Refining a nanobody against a CobW-like protein

The target is the cobalamin synthesis protein CobW-like protein from Paraburkholderia silvatlantica, possibly a single domain of it: MTHTHDDDVMSFVYRNTTPLDQEKLDAFFGTIVSIYGASMLRYKGVLNIAGLDRRLVFHGVHMIFGADFGKAWSPNDIRETRIVFIGKQLPADIIKAGLDGCA

The starting nanobody, numbered sequentially rather than by an antibody scheme, is: DVQLVESGGGLVHPGGSLRLSCAASGRTDYILAMGWFRQAPGKDREFVAAISRLGNKTYYADSVQGRFTISRDNDKNSVYLQMNSLKPEDTAVYYCAAGERFSQAYKPENYDYWGRGTQVTVSS

A model of the two together, with the target as the first chain:
């Protein structure tokens, strides 16, 4: 009987109500896709970008991703960054800490 | 609105190099992608290269891969196209494009703003 870690799919959600700095986020996102993209089966989210009044909506599979500015935040919205990651053996704590570093 | 102004076109011999520049001005905060398309007389506009803000990922048409390099400056309001090993087939008007989305970079309908174009002529 052969066991393989390639069958161990995990998921986690990152949430933060602190706005993210766009330049830091641009650089960090490039880094995590470069390093972990092969292991990221799917990732998608809504980002609260500091200084901007619209949601940044993004989605990806491995190294391929797309993004667009979506609906504007209403005055009554709680502006929350929310990113779902699904993949194999993803270092959730490292990724979350790096995203916190963009706040 | 966003305005795009291209520069750097000209006449060059085969094997030569040119560097195109595109400056964006206006409401640039929501630009997620910038790129270059080109159009030769009597032909459809075709994708050349693009760069995304998120992740700074670059994309190239197969016909220019390895010869052209797209880059952007630190303030992210300008993009550049370094064109090396130019061929007569590269002769075209080159258009800068910018969009508030980044998906399928080769599709012109994903770009919201366009420059007037700059002529590149590669001839002996």
């Amino acid at each position: 009987m052969t066991h393989t870690h390639d069958d161990d799919v995990m998921s986690f959600v990152y949430r933060n109500t602190t706005p993210l700095d766009q330049e830091k986020l641009d650089a960090f996102f490039g880094t995590i896709v470069s390093i972990y993209g092969a292991s990221m089966l799917r990732y998608k989210g809504v980002l609260n970008i500091a200084g901007l009044d619209r949601r940044l909506v993004f989605h990806g599979v491995h190294m391929i991703f797309g993004a667009d500015f979506g609906k504007a935040w209403s005055p009554n919205d709680i502006r929350e960054t929310r990113i779902v990651f699904i993949g194999k053996q993803l270092p959730a704590d490292i990724i979350k800490a790096g995203l916190d570093g963009c706040a | 609105d966003v305005q795009l102004v291209e520069s750097g076109g000209g006449l060059v011999h085969p094997g030569g190099s040119l560097r195109l520049s595109c400056a964006a001005s206006g409401r640039t905060d929501y630009i997620l992608a910038m790129g270059w398309f080109r159009q030769a007389p009597g032909k459809d506009r075709e994708f050349v290269a693009a760069i995304s803000r998120l992740g700074n990922k670059t994309y190239y048409a197969d016909s220019v891969q390895g010869r052209f390099t797209i880059s952007r400056d630190n303030d992210k309001n300008s993009v550049y196209l370094q064109m090396n090993s130019l061929k007569p087939e590269d002769t075209a008007v080159y258009y800068c494009a910018a969009g508030e989305r980044f998906s399928q970079a080769y599709k012109p309908e994903n770009y919201d703003y366009w420059g007037r174009g700059t002529q590149v002529t590669v001839s002996s």

All structures and outcomes here come from computed predictions, and no affinity has been measured.

The first candidate makes the replacement R101->L in the binder's CDR3, where the arginine rests against the target's D68. Predicted binding is much weaker than for the starting design, which remains the baseline. The variant has no reliable docked position. A positive side chain plausibly suits an acidic neighbor better than leucine does, although the starting model shows no salt bridge between the two.

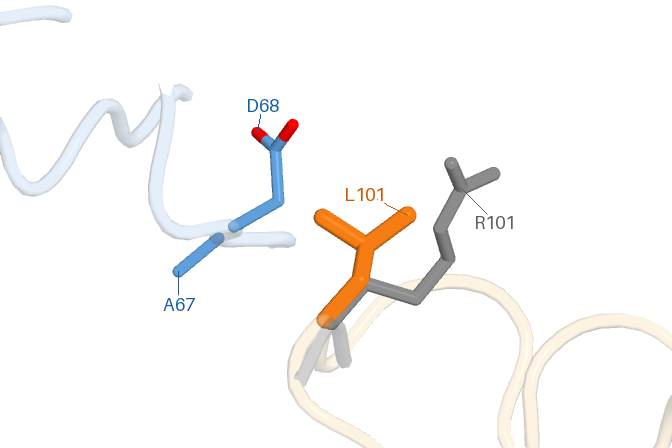
R101->L beside the target's A67 and D68, with the variant laid onto the earlier pose, the old side chain gray, the new one orange and target residues blue. Each close-up shows one of several predicted models, with close polar atoms joined by dashes; some don't hold up in repeat predictions, and the text doesn't count them.

Next is Y30->D in CDR1. This tyrosine lies against the target's L52, R54 and F69 and hydrogen-bonds to the backbone of its D53. Predicted affinity falls sharply, and the baseline stands. The complex cannot be modelled with confidence, but aspartate probably offers too little reach or surface to stand in for the tyrosine.

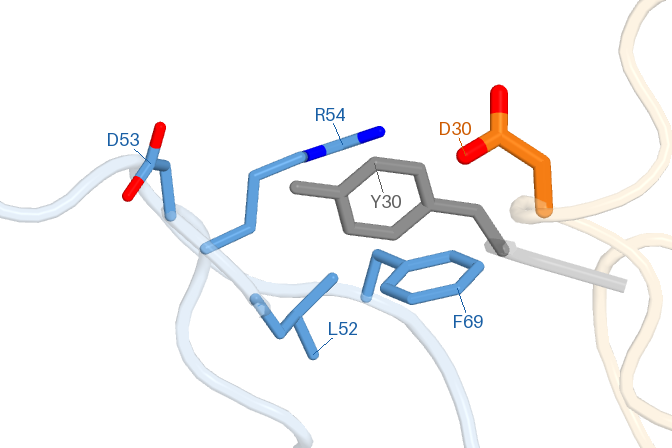
Y30->D with the target's L52, D53, R54 and F69.

D29->S/G55->I/G99->A alters all three CDRs. The binder's D29 touches target L52, G55 shares a backbone hydrogen bond with target D26, and G99 has no lasting contact. Predicted binding is stronger, and all three replacements enter the baseline.

I55 now lies against the target's F29, V33 and F65, while S29 makes only glancing contacts and A99 stays clear. The backbone bond to target D26 passes to the binder's L54, which also gains a backbone bond with target G30 and packing against L47. The binder's E100 loses its salt bridge to target R54. Covering a hydrophobic patch with isoleucine is an appealing explanation, but the three replacements cannot be credited separately.

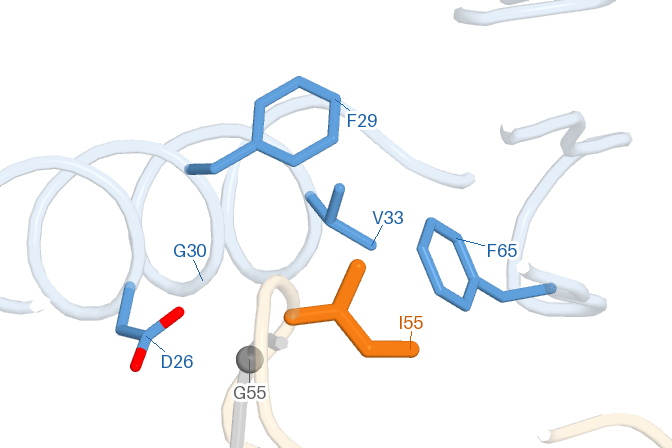
G55->I with the target's D26, F29, G30, V33 and F65.

Y30->T puts a short, branched side chain in place of the tyrosine that spans the target's L52, D53, R54 and F69. Predicted affinity is far lower, so the tyrosine stays. No dependable pose emerges. Threonine has a hydroxyl too, but presumably holds it too close to its own backbone to do the same job.

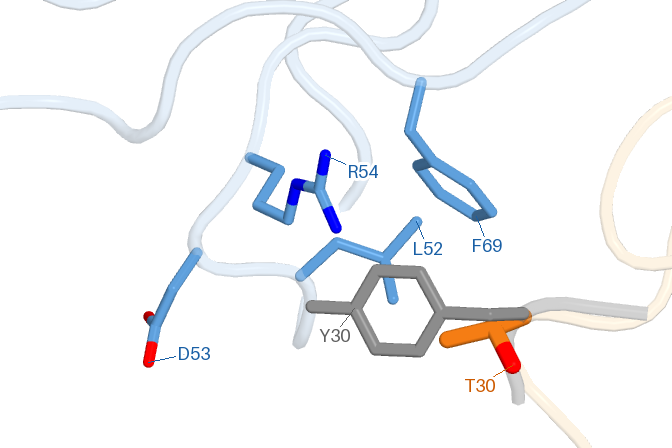
Y30->T with the target's L52, D53, R54 and F69.

In S29->N/Y30->A/F102->M, the outgoing serine grazes the target's Q22, L52 and F69, the tyrosine holds its usual site, and CDR3's F102 pairs backbone to backbone with target A67. The candidate has weaker predicted binding and is set aside. N29 touches target L52, and M102 keeps the backbone bond while adding contact with F65, G66 and A67. However, A30 reaches only F69, and the binder's L54 loses the target's L25, F29 and F58 while gaining L56. The missing tyrosine may outweigh the gains, though no single replacement is isolated.

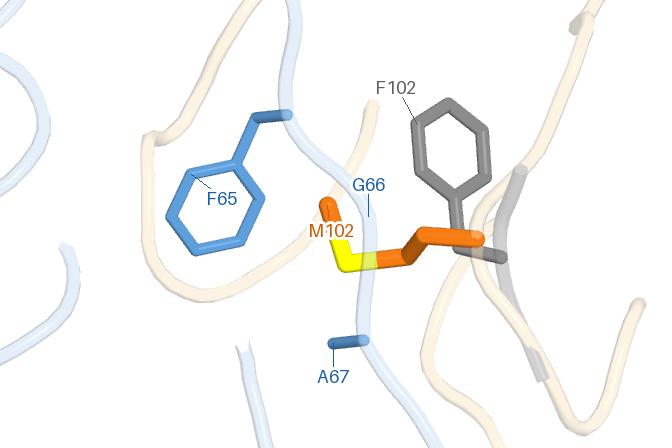
F102->M with the target's F65, G66 and A67.

S52->V changes a CDR2 residue that has no stable contact with the target. Predicted affinity rises, and V52 joins the baseline. The valine makes no steady contact either, but the binder's E100 regains its salt bridge with target R54 and F102 settles against target F65. The binder's R27 also comes near the like-charged R54. The benefit looks indirect, perhaps because a beta-branched residue steadies the base of the loop.

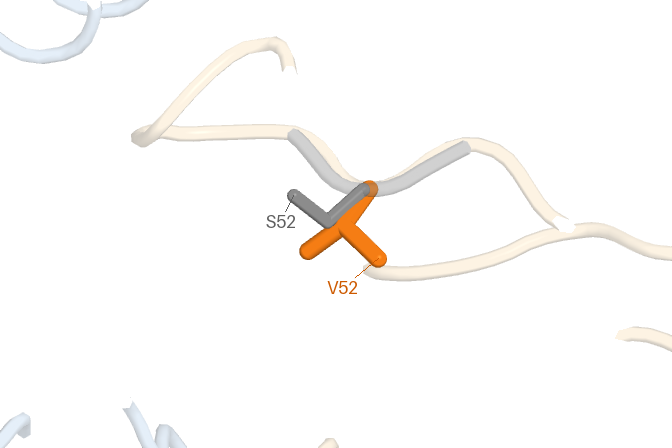
S52->V, with no target residue near enough to draw.

The next candidate is R53->F/I55->L/E100->D. The binder's R53 hydrogen-bonds to Q22 and forms salt bridges with E23 and D26 on a target helix. I55 touches target F65, and E100 pairs with target R54. Predicted binding is much weaker, and none of the three is kept. F53 only brushes D26, D100 loses the salt bridge, and L55 still meets F65. The binder's L54 also slips off target F29 and F58. Lost charge pairing is a likely cause, since phenylalanine cannot complement an acidic helix face and aspartate is shorter than glutamate.

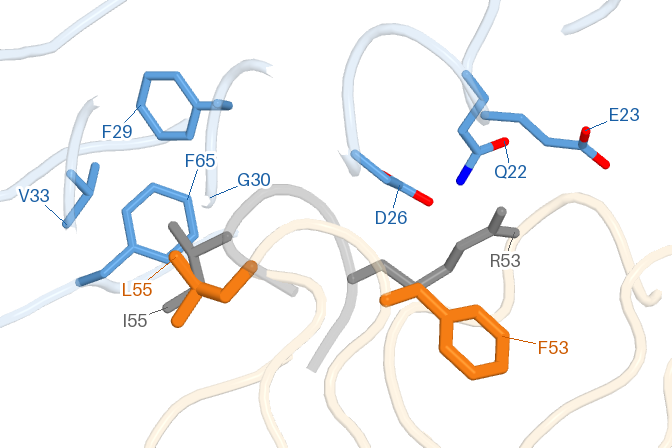
I55->L and R53->F with target residues including Q22, E23, D26 and F65.

A33->T modifies a CDR1 position with no consistent target contact. Predicted affinity is essentially unchanged, and the baseline keeps alanine. Threonine also stays off the target. The binder's R27 is no longer close to target R54, but relieving that possible repulsion brings no evident benefit.

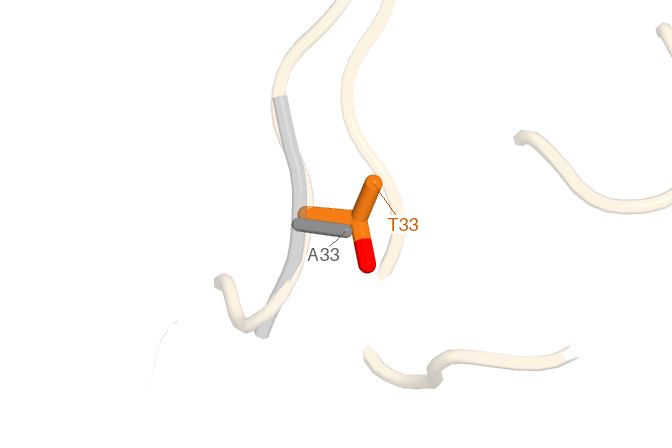
A33->T, with no target residue within drawing range.

With Y30->L, an aliphatic side chain replaces the ring that contacts the target's L52, R54 and F69 and the backbone of D53. This gives much lower predicted affinity and is not adopted. Leucine retains only F69. Elsewhere, the binder's R53 loses its hydrogen bond to target Q22, N74 leaves target E23, and the E100 salt bridge disappears. Hydrophobic character alone seems insufficient here.

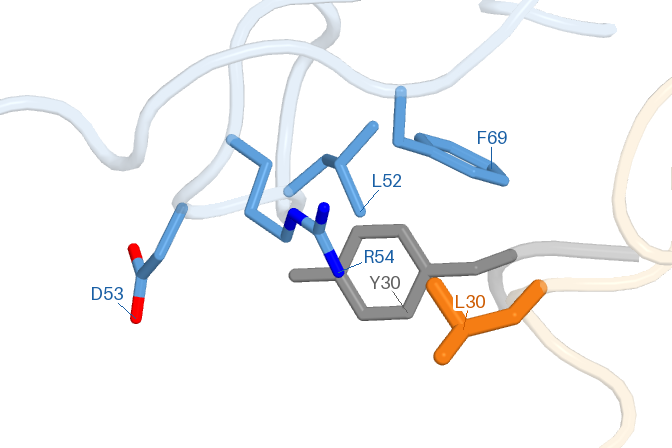
Y30->L with the target's L52, D53, R54 and F69.

R27->T/Y30->S/L54->I replaces the arginine near target R54, the tyrosine beside target L52 and F69, and a CDR2 leucine. That leucine nestles among the target's L25, F29, L47, F58 and F65, with backbone bonds to D26 and G30. Predicted binding weakens greatly, leaving the baseline as it is. T27 is out of contact and S30 reaches only F69. I54 keeps much of the pocket and adds target L56, but loses L25, F58 and the G30 bond. The binder's salt bridges to target E23 and R54 also go. Shortening position 30 could explain much of this, so the cost of isoleucine itself is unclear.

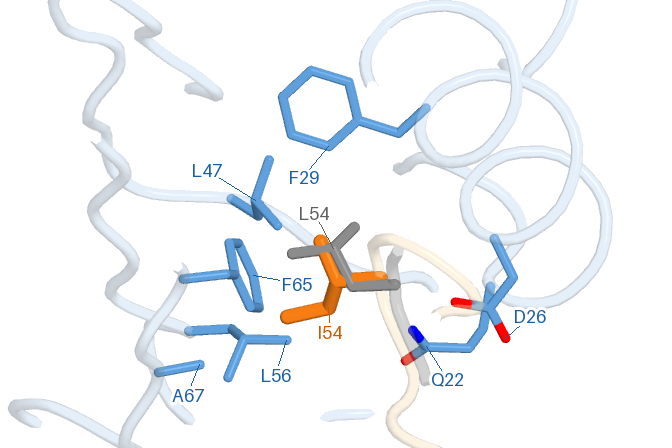
L54->I with target residues including D26, F29, L47, L56 and F65.

N110->L sits late in CDR3, where the asparagine does not engage the target. Predicted binding is about the same, and N110 is retained. Leucine finds no partner either. A few contacts elsewhere fade, including binder F102 against target F65, with little apparent consequence. A more hydrophobic side chain probably gains nothing without a surface to cover.

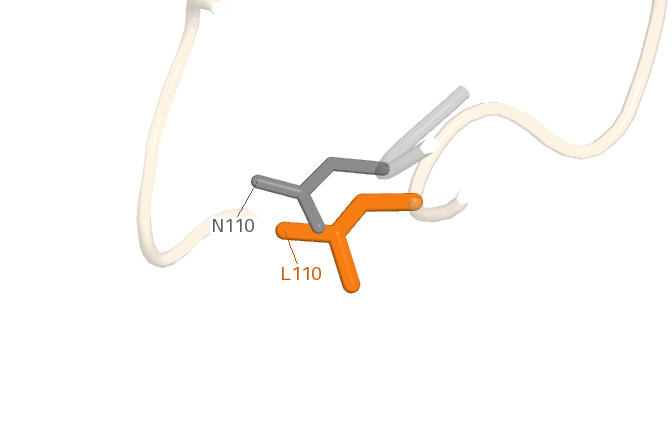
N110->L, with no target residue close enough to show.

L32->T concerns a CDR1 leucine lying across the target's strand residues L56, A67, D68 and F69. Predicted affinity is lower, so leucine stays. Threonine keeps only F69 and the binder's E100 salt bridge is lost, although V52 picks up target F65. The smaller, more polar side chain likely leaves this largely nonpolar surface poorly covered.

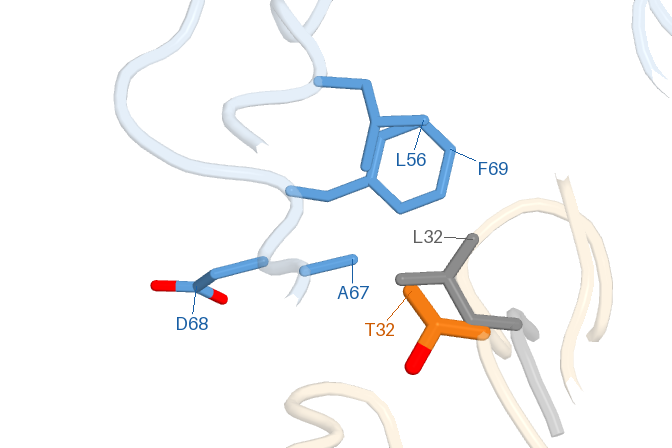
L32->T with the target's L56, A67, D68 and F69.

Y30->N offers an amide in place of the tyrosine that bonds to the target's D53 backbone and leans on L52, R54 and F69. The result is far weaker predicted binding, with no change of baseline. N30 touches only F69. The binder's R101 gains a salt bridge to target D68, while R53 loses its bridge to target E23. Asparagine can form hydrogen bonds, but appears too short to make this one.

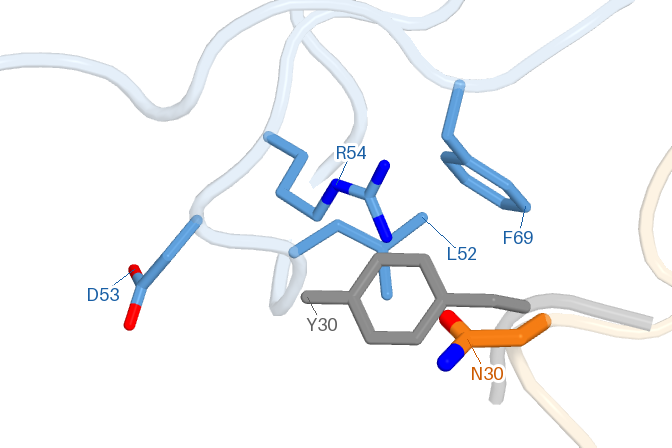
Y30->N with the target's L52, D53, R54 and F69.

Y30->W tries a larger aromatic ring at the same site by the target's L52, D53, R54 and F69. Predicted affinity is much lower, and tyrosine is kept. Tryptophan preserves the packing against L52, R54 and F69, but the bond to the D53 backbone is gone, as is the binder's E100 salt bridge. This suggests that the site needs tyrosine's particular shape and a hydrogen bond, presumably from its hydroxyl, as well as an aromatic surface.

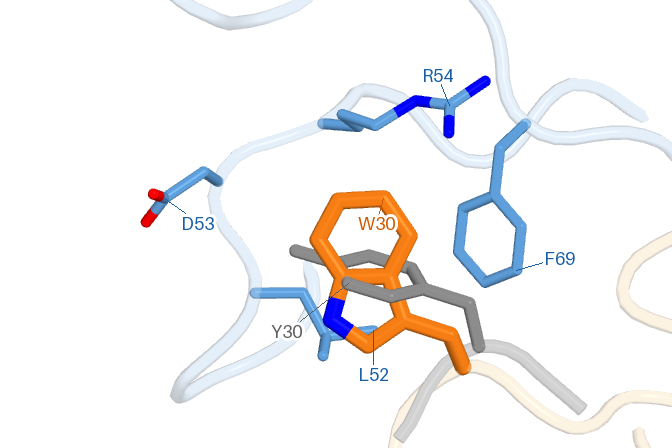
Y30->W with the target's L52, D53, R54 and F69.

F102->I replaces the CDR3 residue that touches target F65 and shares a backbone bond with target A67. Predicted binding strengthens, and this becomes the baseline. Isoleucine keeps both interactions and also packs against A67. The binder's L54 gains target L56 and its N56 gains target D26, while L32 gives up A67 and D68, and R27 moves away from target R54. Beta-branched residues favor extended backbones, which may help this position pair with the target strand.

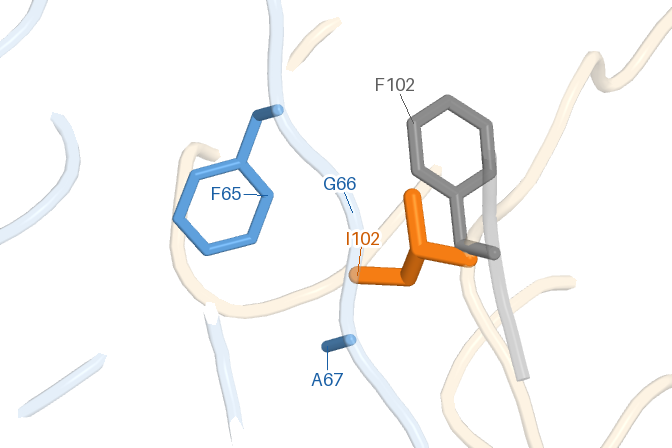
F102->I with the target's F65, G66 and A67.

In L54->V/I55->F/R101->L, the outgoing leucine contacts the target's L25, L47, L56 and F65 and bonds to D26 and G30. The isoleucine covers target F29, V33 and F65, and the arginine lies against target D68. Predicted affinity drops, and the candidate is not carried forward. V54 retains only the backbone bond to D26. F55 trades V33 for F58 and G66, and L101 still touches D68. The emptied leucine pocket may be responsible, but R101->L was unfavorable alone in the starting design and could contribute.

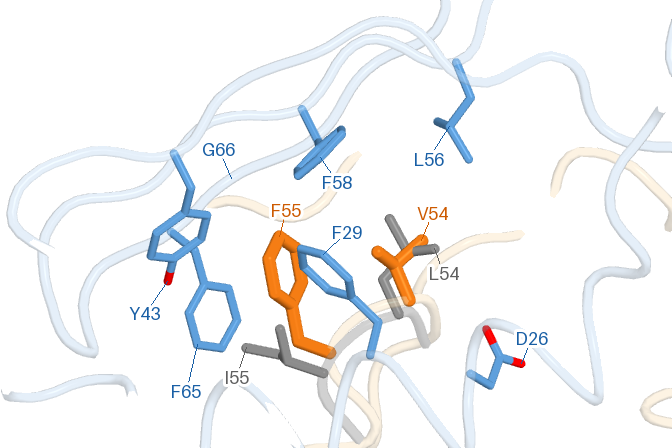
L54->V and I55->F with target residues including D26, F29, L56, F58 and F65.

Y30->V/I55->L/N56->K changes the tyrosine at the target's L52 to R54 segment, the isoleucine on its F29, V33 and F65, and a CDR2 asparagine that touches target D26 and bonds to its backbone. Predicted binding is far weaker, and the baseline holds. V30 scarcely reaches target F69, L55 keeps the isoleucine's contacts, and K56 only skims D26 despite its opposite charge. The losses at positions 30 and 56 are the likelier causes.

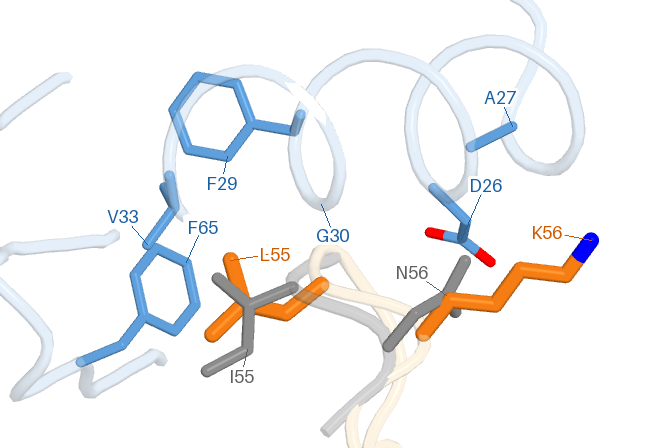
I55->L and N56->K with target residues including D26, F29, V33 and F65.

L54->G removes the side chain that sits among the target's L25, L47, L56 and F65. Predicted affinity is lower, so L54 remains. Glycine keeps the backbone bond to target D26 but loses the packing and the bond with G30. With this replacement made alone, the result supports the idea that filling the hydrophobic pocket matters.

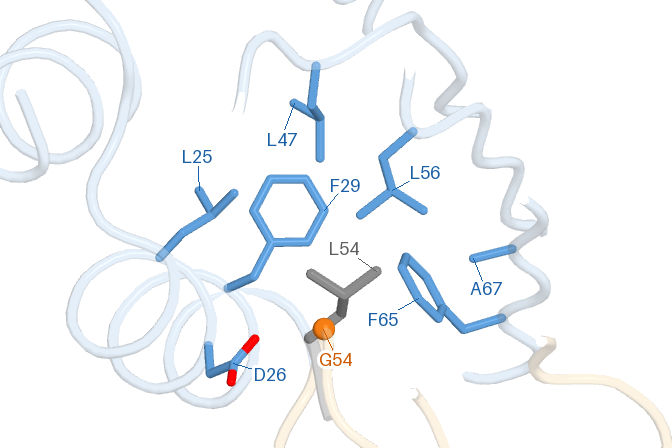
L54->G with target residues including L25, D26, L47, L56 and F65.

Y30->V by itself swaps out the tyrosine contacting the target's L52, D53, R54 and F69. Predicted binding is weaker, and the baseline is unchanged. Valine meets only F69, probably for lack of reach. The decline is smaller than when I55->L/N56->K accompanies it, suggesting that this pair adds a cost of its own.

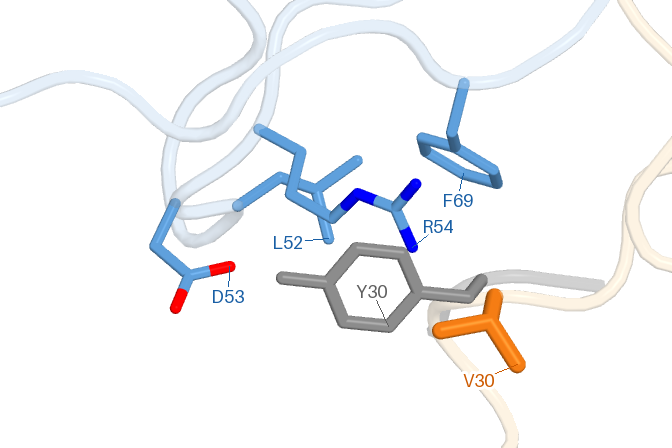
Y30->V with the target's L52, D53, R54 and F69.

The best design carries D29->S/S52->V/G55->I/G99->A/F102->I, with a confidently modelled interface and much higher predicted affinity than the start: DVQLVESGGGLVHPGGSLRLSCAASGRTSYILAMGWFRQAPGKDREFVAAIVRLINKTYYADSVQGRFTISRDNDKNSVYLQMNSLKPEDTAVYYCAAAERISQAYKPENYDYWGRGTQVTVSS

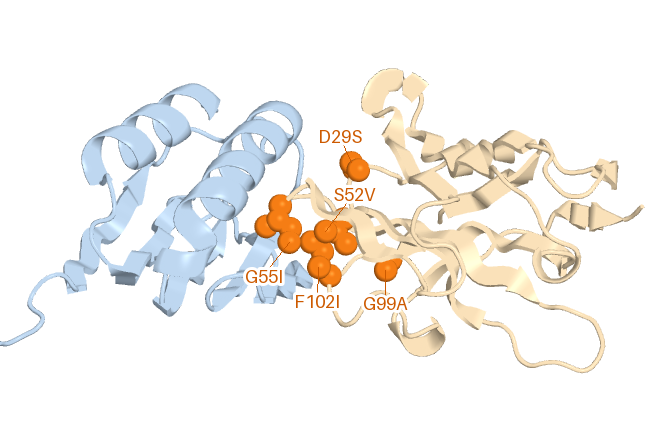
The whole final complex, with the target pale blue, the binder pale orange and side chains that differ from the start as orange spheres.

For this target, the predictions favor tyrosine at binder position 30, lying against the target's L52, R54 and F69 and bonding to the D53 backbone. Every candidate that replaces it fares worse, even with tryptophan. They also favor aliphatic side chains across the neighboring hydrophobic surface: the binder's L32 on target L56 and F69, L54 in the pocket formed by L25, L47, L56 and F65, and I102 on F65 and A67 with its backbone bond intact. I55 suits the target's F29, V33 and F65, although it is never tested alone.

Around that core, the models prefer arginine at binder position 101 beside target D68. With less direct evidence, they favor R53 and N56 facing the target's D26. Valine at position 52 seems to help without steadily touching the target, whereas the replacements tried at 33 and 110 make little difference. The changes to avoid are replacing the tyrosine, shrinking the leucines at 32 and 54, and putting hydrophobic residues where arginines meet the target's acidic side chains.